# Minibinder design against UPF0102 protein DC011_03305

The surface that the binder covered on UPF0102 protein DC011_03305 was a patch of strands and loops flanked by two helices. Nonpolar and aromatic side chains lay near its middle, with charged ones around the rim.

Target sequence: MTTKQELGAIGEATAADYLVDKGWTLLEQNYHFEKSEVDLVAYDGFCIVFVEVKTRQSTEFGYPDEGLSDGQLRRIQKAGAAWIYERKMDPSPTRVDLIGIVMDPGSDLPPVIEHLEGVDR

Starting binder, 92 residues: MSKKEAIKEANKEINKASWRGDYEKLRSLLISSITEVIEEVEDEELRKEFEKLLKKVKKFSEKDMKKKKKKRVKIVYKTAYLFIRLINLLSQ

Predicted structure:
Amino acid sequence: MTTKQELGAIGEATAADYLVDKGWTLLEQNYHFEKSEVDLVAYDGFCIVFVEVKTRQSTEFGYPDEGLSDGQLRRIQKAGAAWIYERKMDPSPTRVDLIGIVMDPGSDLPPVIEHLEGVDR
Amino acid sequence: MSKKEAIKEANKEINKASWRGDYEKLRSLLISSITEVIEEVEDEELRKEFEKLLKKVKKFSEKDMKKKKKKRVKIVYKTAYLFIRLINLLSQ
């Protein structure tokens, strides 16, 4: 019995594990600035990457074809800019990525992960 | 294992230790990995940056790693950043 809130948290942890296994550096988790937020902040060796994680159970039809709405993107970029300022990070290019995860927490099946890089383009 | 691959592997283990909260291992990996690369860095400016970072890490205790998340993350980020710069120089 998994709530939407619990599913989201599991999905974010899954995305973080995925990025670390790729050799990325995790810089932040669940950063909030005013009414905006960034699920994960990471460094891929070139860009500081602001990551949105969307998690769904397999009971939905098809794999969701998810872009970010203009509003979602603006909120992520606002929180990302605030994060860079607050942390006084060295200059690096930035990017916004989307990680889609389909999983059933009670299943032995591995999660399905789709990583869309540069959705802010 | 090549020098570049060893640096990439060290960075991956550092990031894993940081993410998993194994701060004793994190501190140990940071100190050992940075100490090893300093001897191999030919670029004077990059070597100085590694030396400055190593001094900072040595002053940053395991308890500091646990308590001071912002500083811990900046140390891990700076390590990755300098390792990538070194890998790029080794690729020339």

Binder helix 1 lay against target V20, D21, T25 and L26. Binder helix 5 ran from target E28 and R87 across L27, Y43 and M89 to G45. All structures and binding effects here were computational predictions, with no experimental measurements behind them. Each variant was built on and compared with the parent, the best design up to that point.

## The central strands

N15Y+Y77M was predicted to destabilize the complex severely. In the parent, binder N15 hydrogen-bonded to target T25, while binder Y77 packed against target L27, Y43 and M89 and hydrogen-bonded to S92. The edits put a bulky ring at the first site and removed one from the second. No reliable pose emerged, and either could have been responsible.

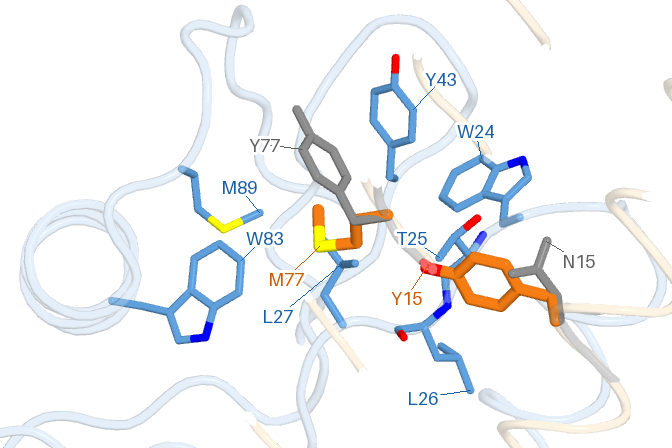
N15Y+Y77M laid onto the parent's pose near target T25, L27, Y43 and M89, with old side chains gray, new ones orange and target residues blue. Here and below, any dashes link polar atoms that lie close in one sampled model; the discussion ignores those that don't recur across predictions.

N15D+Y77L also brought a large predicted loss of stability and an uncertain pose. Aspartate kept the size of binder N15 but gave up its hydrogen-bond donor. Leucine lacked the reach and flat face of Y77, which may have mattered against target L27, Y43 and M89.

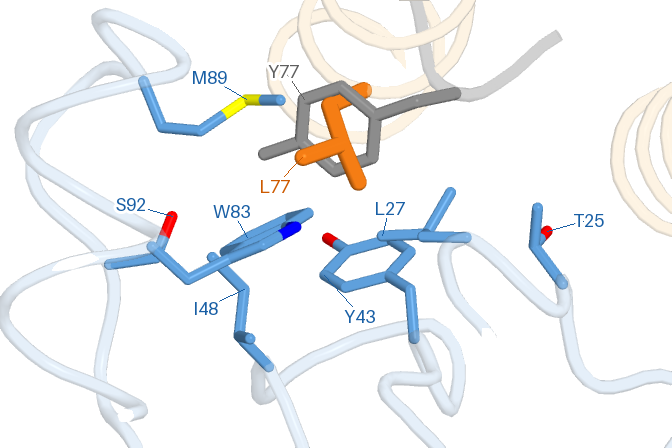
Y77L with target L27, Y43, M89 and S92.

For Y77W+A80M, the prediction was again strong destabilization. Binder Y77 and A80 had both rested on target Y43, and enlarging the two together may have overfilled that space, although the model could not place the binder well enough to show it.

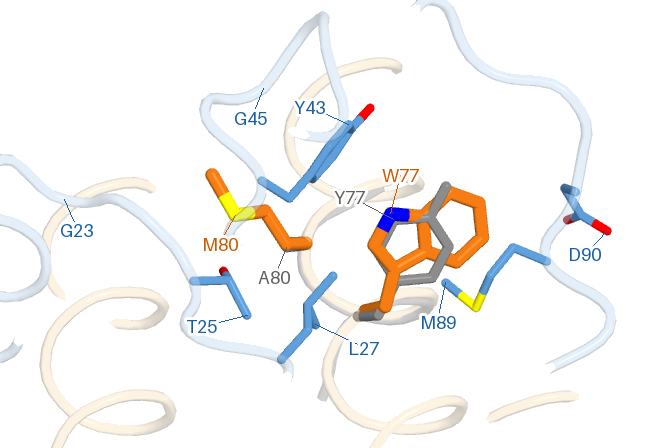
Y77W+A80M with target T25, L27, Y43 and M89.

N15Y+K78Y was predicted to destabilize the complex greatly, leaving no dependable pose. It replaced the small amide facing target T25 and removed the charge behind binder K78's salt bridge to target D90. Since Y77 was intact, changing that residue was not the only way to upset the interface.

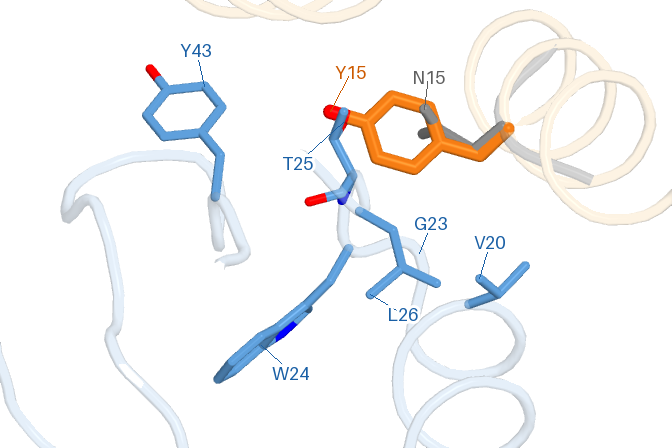
N15Y laid onto the parent's pose beside target W24, T25 and L26.

## The ends of helix 5

With K69T+Y81L, modelled stability fell sharply and the binder's placement was unresolved. Threonine could not reproduce binder K69's salt bridge to target E28, and leucine offered target Y43 less surface than the ring of binder Y81 had.

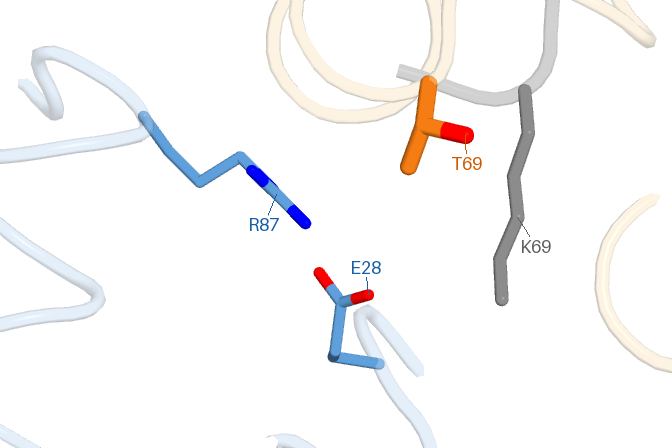
K69T with target E28 and R87.

K70E+I84E was predicted to stabilize the complex greatly and became the parent. Binder K70 had held a positive charge close to target R87. Glutamate kept the packing there and turned the repulsion into a salt bridge, while binder E84 lay on target G45 as isoleucine had. Relief of the charge clash was the likeliest explanation, though the edits were not tested separately.

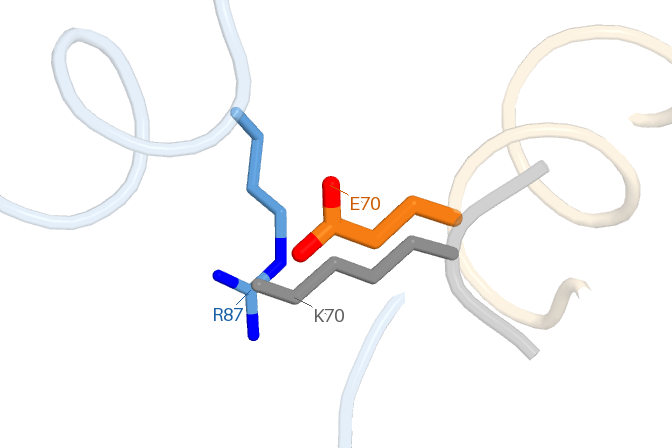
K70E beside target R87.

E70F+E84A left predicted stability about the same, so the parent was kept. Binder F70 packed against target R87 without a salt bridge, and A84 still covered target G45. Binder K74 gained a hydrogen bond to the backbone of target K88, and Y77 reached target I48. Avoiding a positive charge at 70 may therefore have mattered more than supplying a negative one.

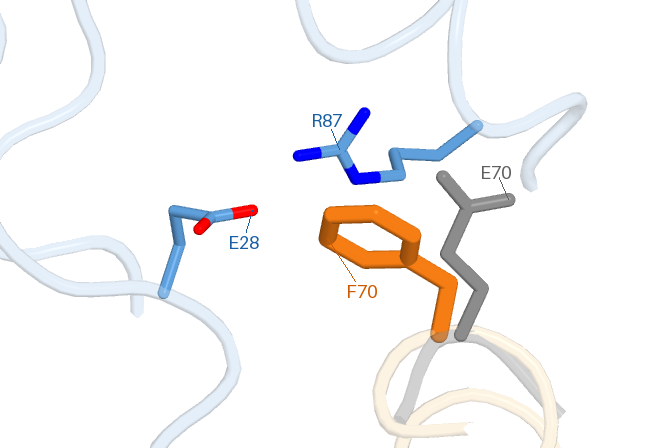
E70F with target E28 and R87.

## Helix 1 and the target's strand edge

N15S+E84T made no appreciable difference to the complex's computed stability. Binder N15 had hydrogen-bonded to target T25 and the W24 backbone; serine bonded to the L26 backbone instead, and T84 stayed on target G45. Binder N11 picked up a bond to target T25, while K12 and W19 lost theirs to target D21 and D17. The gains and losses apparently balanced.

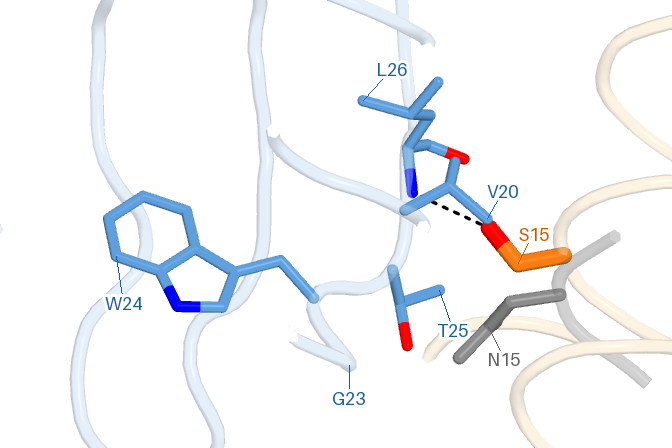
N15S with target W24, T25 and L26.

K12L+V73A was likewise predicted to be roughly neutral. Binder L12 traded lysine's hydrogen bond to the target D21 backbone for packing on the same residue. A73 only grazed target L27, where valine had packed, and binder K69 lost its salt bridge to target E28. New packing of binder V76 on target T25 may have compensated.

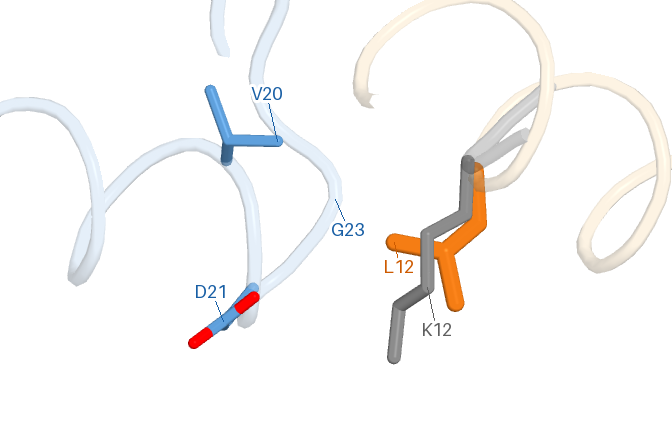
K12L with target V20, D21 and G23.

## The charged rim at target E28 and R87

N11H+K69Y was predicted to destabilize the complex substantially. Binder H11 hydrogen-bonded to target T25, which asparagine had only brushed. However, binder Y69 gave up the salt bridge to target E28 and lay against R87, whose bridge to binder E70 disappeared. Binder K12 and W19 also lost hydrogen bonds. These combined polar losses plausibly outweighed the gain.

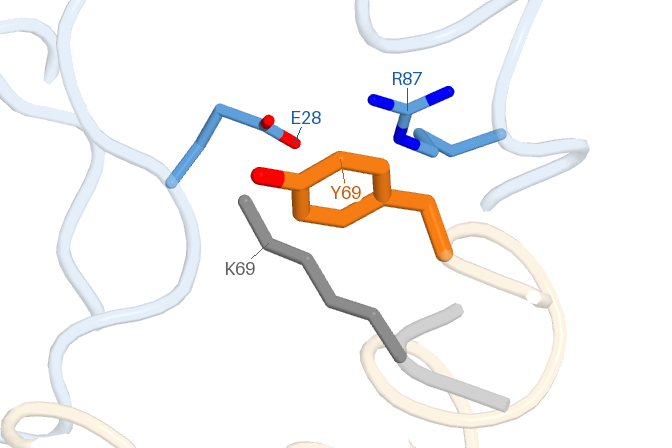
K69Y with target E28 and R87.

K69R+E84D lowered the complex's predicted stability. Binder R69 kept the salt bridge to target E28 and added packing, but it also brought positive charge near target R87. That repulsion was a possible cost. Binder D84 still rested on target G45, and its share in the result was unknown.

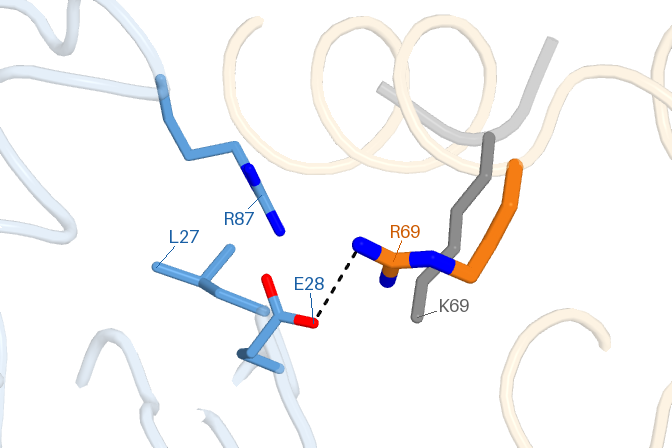
K69R with target L27, E28 and R87.

## The two flanking helices of the target

W19I+E70H was predicted to stabilize the complex and was carried forward as the parent. Binder W19 had spread over target A16, V20, L26 and Q29 and hydrogen-bonded to D17, whereas isoleucine packed only on L26. Binder H70 stayed against target R87 without the salt bridge.

Both edited residues thus lost interactions, and their own contacts did not explain the gain. The smaller residue at 19 may have let helix 1 settle differently: binder N11 took over the hydrogen bond to target T25, and N15 packed on target L26 and bonded to its backbone.

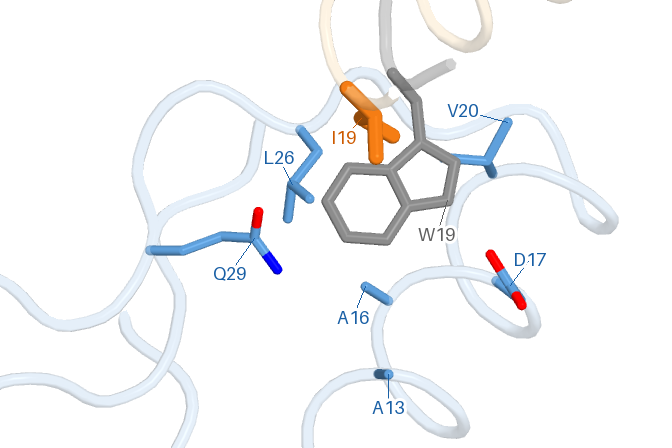
W19I with target A16, D17, V20, L26 and Q29.

H70E+A80G caused a steep drop in predicted stability, with no trustworthy pose. Glutamate at binder position 70 had served an earlier parent, which made A80G the stronger suspect. Glycine removed the methyl group resting on target T25 and Y43, and it generally weakens helices.

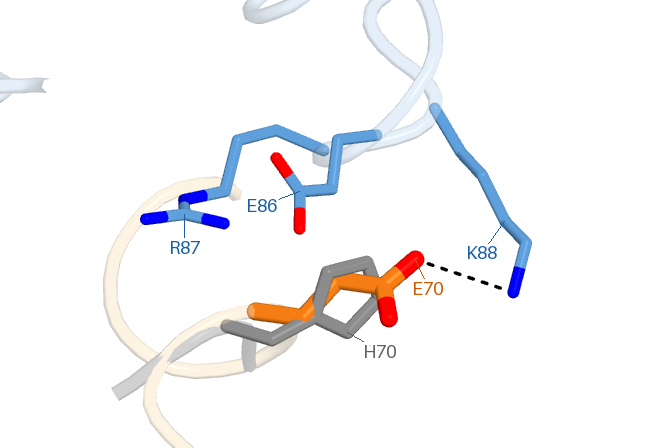
H70E with target E86, R87 and K88.

## Around target L26, L27 and Y43

S18L+Y81K was predicted to destabilize the complex. Binder S18 had made no lasting contact, and leucine only skimmed target L26. Binder K81 packed on target Y43, which tyrosine had by then only grazed, and hydrogen-bonded to the target P91 backbone. Those gains came with a possibly costly rearrangement of helix 1, as N11 lost its bond to target T25 and N15 its packing on target L26.

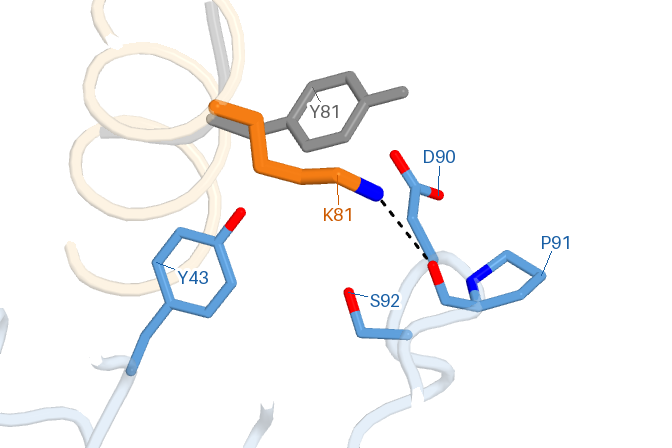
Y81K with target Y43, D90, P91 and S92.

Pairing S18L+V73A gave a large predicted destabilization. Binder L18 again hardly reached target L26, and A73, like valine, made only glancing contact around target L27, E28 and W83. Binder N15 shifted its packing from target L26 to V20. These modest changes did not account for the size of the loss, especially as V73A had been tolerated alongside K12L.

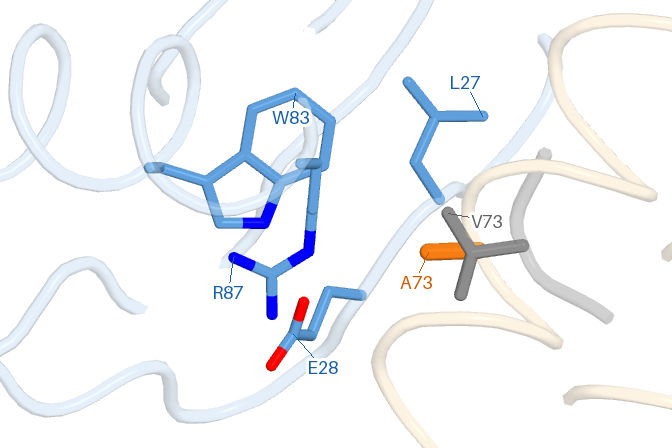
V73A with target L27, E28, W83 and R87.

The complex was predicted to be less stable with K16R+Y77F. Binder R16 exchanged lysine's packing on target V20 for a salt bridge to D21. Binder F77 kept tyrosine's packing on target L27, Y43, I48 and M89, and this parent had no hydrogen bond from Y77 to lose. The clearer change was therefore at 16, where an exposed ion pair may have been worth less than the packing.

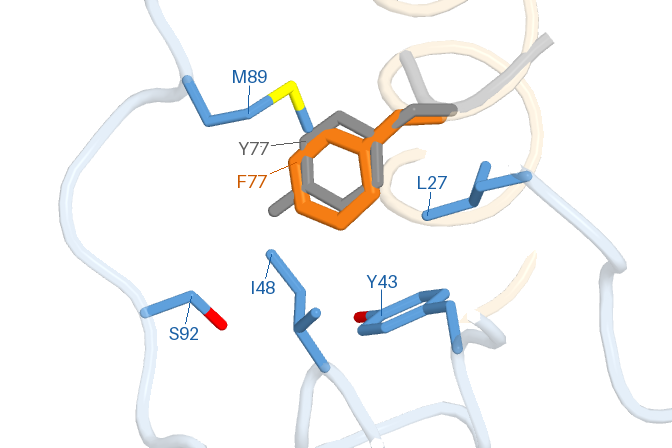
Y77F with target L27, Y43, I48 and M89.

## The rim and the central patch

K16R+H70K was also predicted to destabilize the complex. Binder R16 again left target V20 for D21. Binder K70 formed a salt bridge to target E86 but restored the positive charge beside R87, where histidine had simply packed. Binder N15 lost its packing on target L26, and a regained bond from Y77 to target S92 was evidently not enough to compensate.

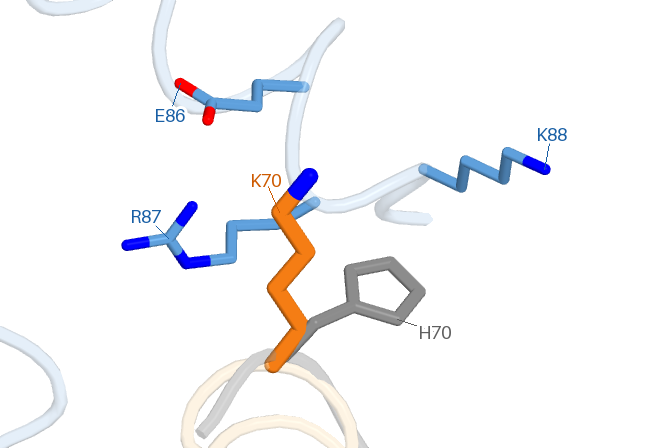
H70K with target E86, R87 and K88.

Y77F+A80I was heavily destabilizing in the prediction and yielded no credible pose. Binder F77 had preserved the central packing in an earlier variant, so suspicion fell mainly on I80. Its branched side chain may not have fitted where alanine met target T25 and Y43.

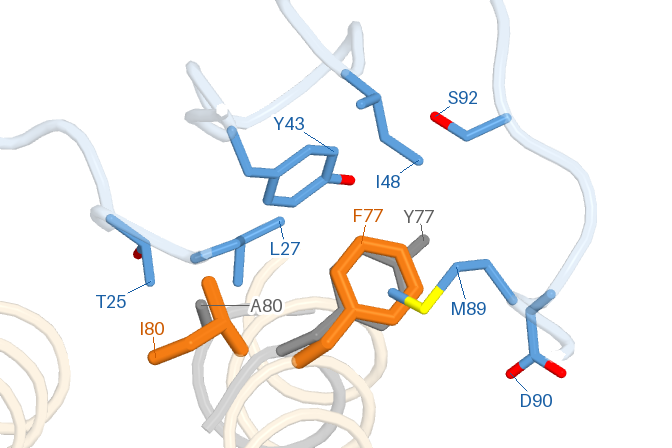
Y77F+A80I with target T25, L27, Y43 and M89.

N15S+S18L had little effect on predicted stability, and the parent stayed. Binder S15 kept the hydrogen bond to the target L26 backbone but lost asparagine's packing on T25 and L26. Binder L18 now packed on target L27, while K12 lost its backbone bond to target D21. Serine may have made room for leucine, which had featured in two poorer variants that retained N15.

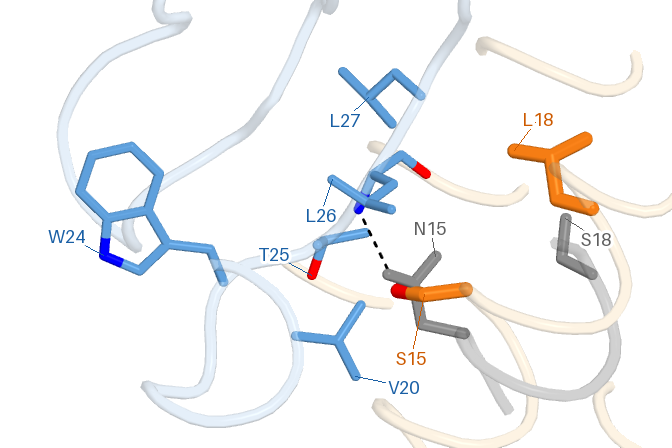
N15S+S18L with target T25, L26 and L27.

## What this surface favored

The best design carried W19I+K70H+I84E relative to the start. It was predicted to form a far more stable complex, with a confidently modelled interface.

Final sequence: MSKKEAIKEANKEINKASIRGDYEKLRSLLISSITEVIEEVEDEELRKEFEKLLKKVKKFSEKDMKKKKHKRVKIVYKTAYLFERLINLLSQ

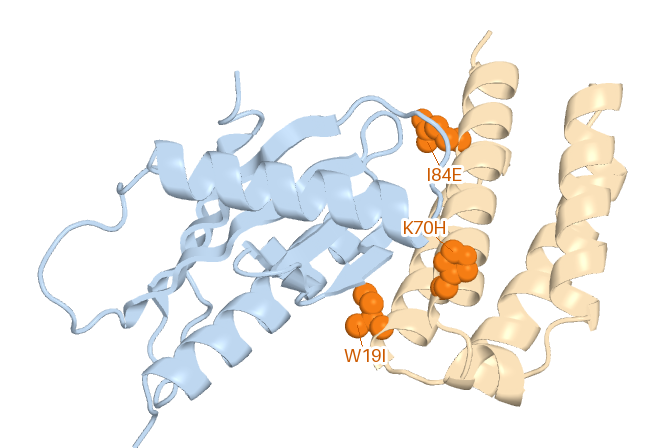
The whole final complex, with the target pale blue, the binder pale orange and side chains that differ from the start as orange spheres.

Because edits came in pairs, preferences at single positions remained inferences. At the center, the predictions favored tyrosine at binder position 77, against target L27, Y43, I48 and M89, and alanine at 80, against target T25 and Y43. Every variant that changed either was predicted to be less stable, and both larger residues and glycine at 80 accompanied loss of the pose.

On helix 1, the predictions favored small, neutral polar side chains along the target's strand edge: asparagine at 11 for T25, and asparagine or serine at 15 for the L26 backbone. Tyrosine and aspartate at 15 appeared only in much poorer variants. Lysine at 16, packed on target V20, fared better than arginine, and a compact isoleucine at 19 sufficed against target L26.

At the charged rim, they favored lysine at binder position 69 to pair with target E28, and a neutral or acidic residue at 70 to lie against target R87. Position 84, over target G45, tolerated glutamate, alanine or threonine. The main things the predictions argued against were added positive charge near target R87, crowding over target Y43, and giving up existing packing for a salt bridge at the edge.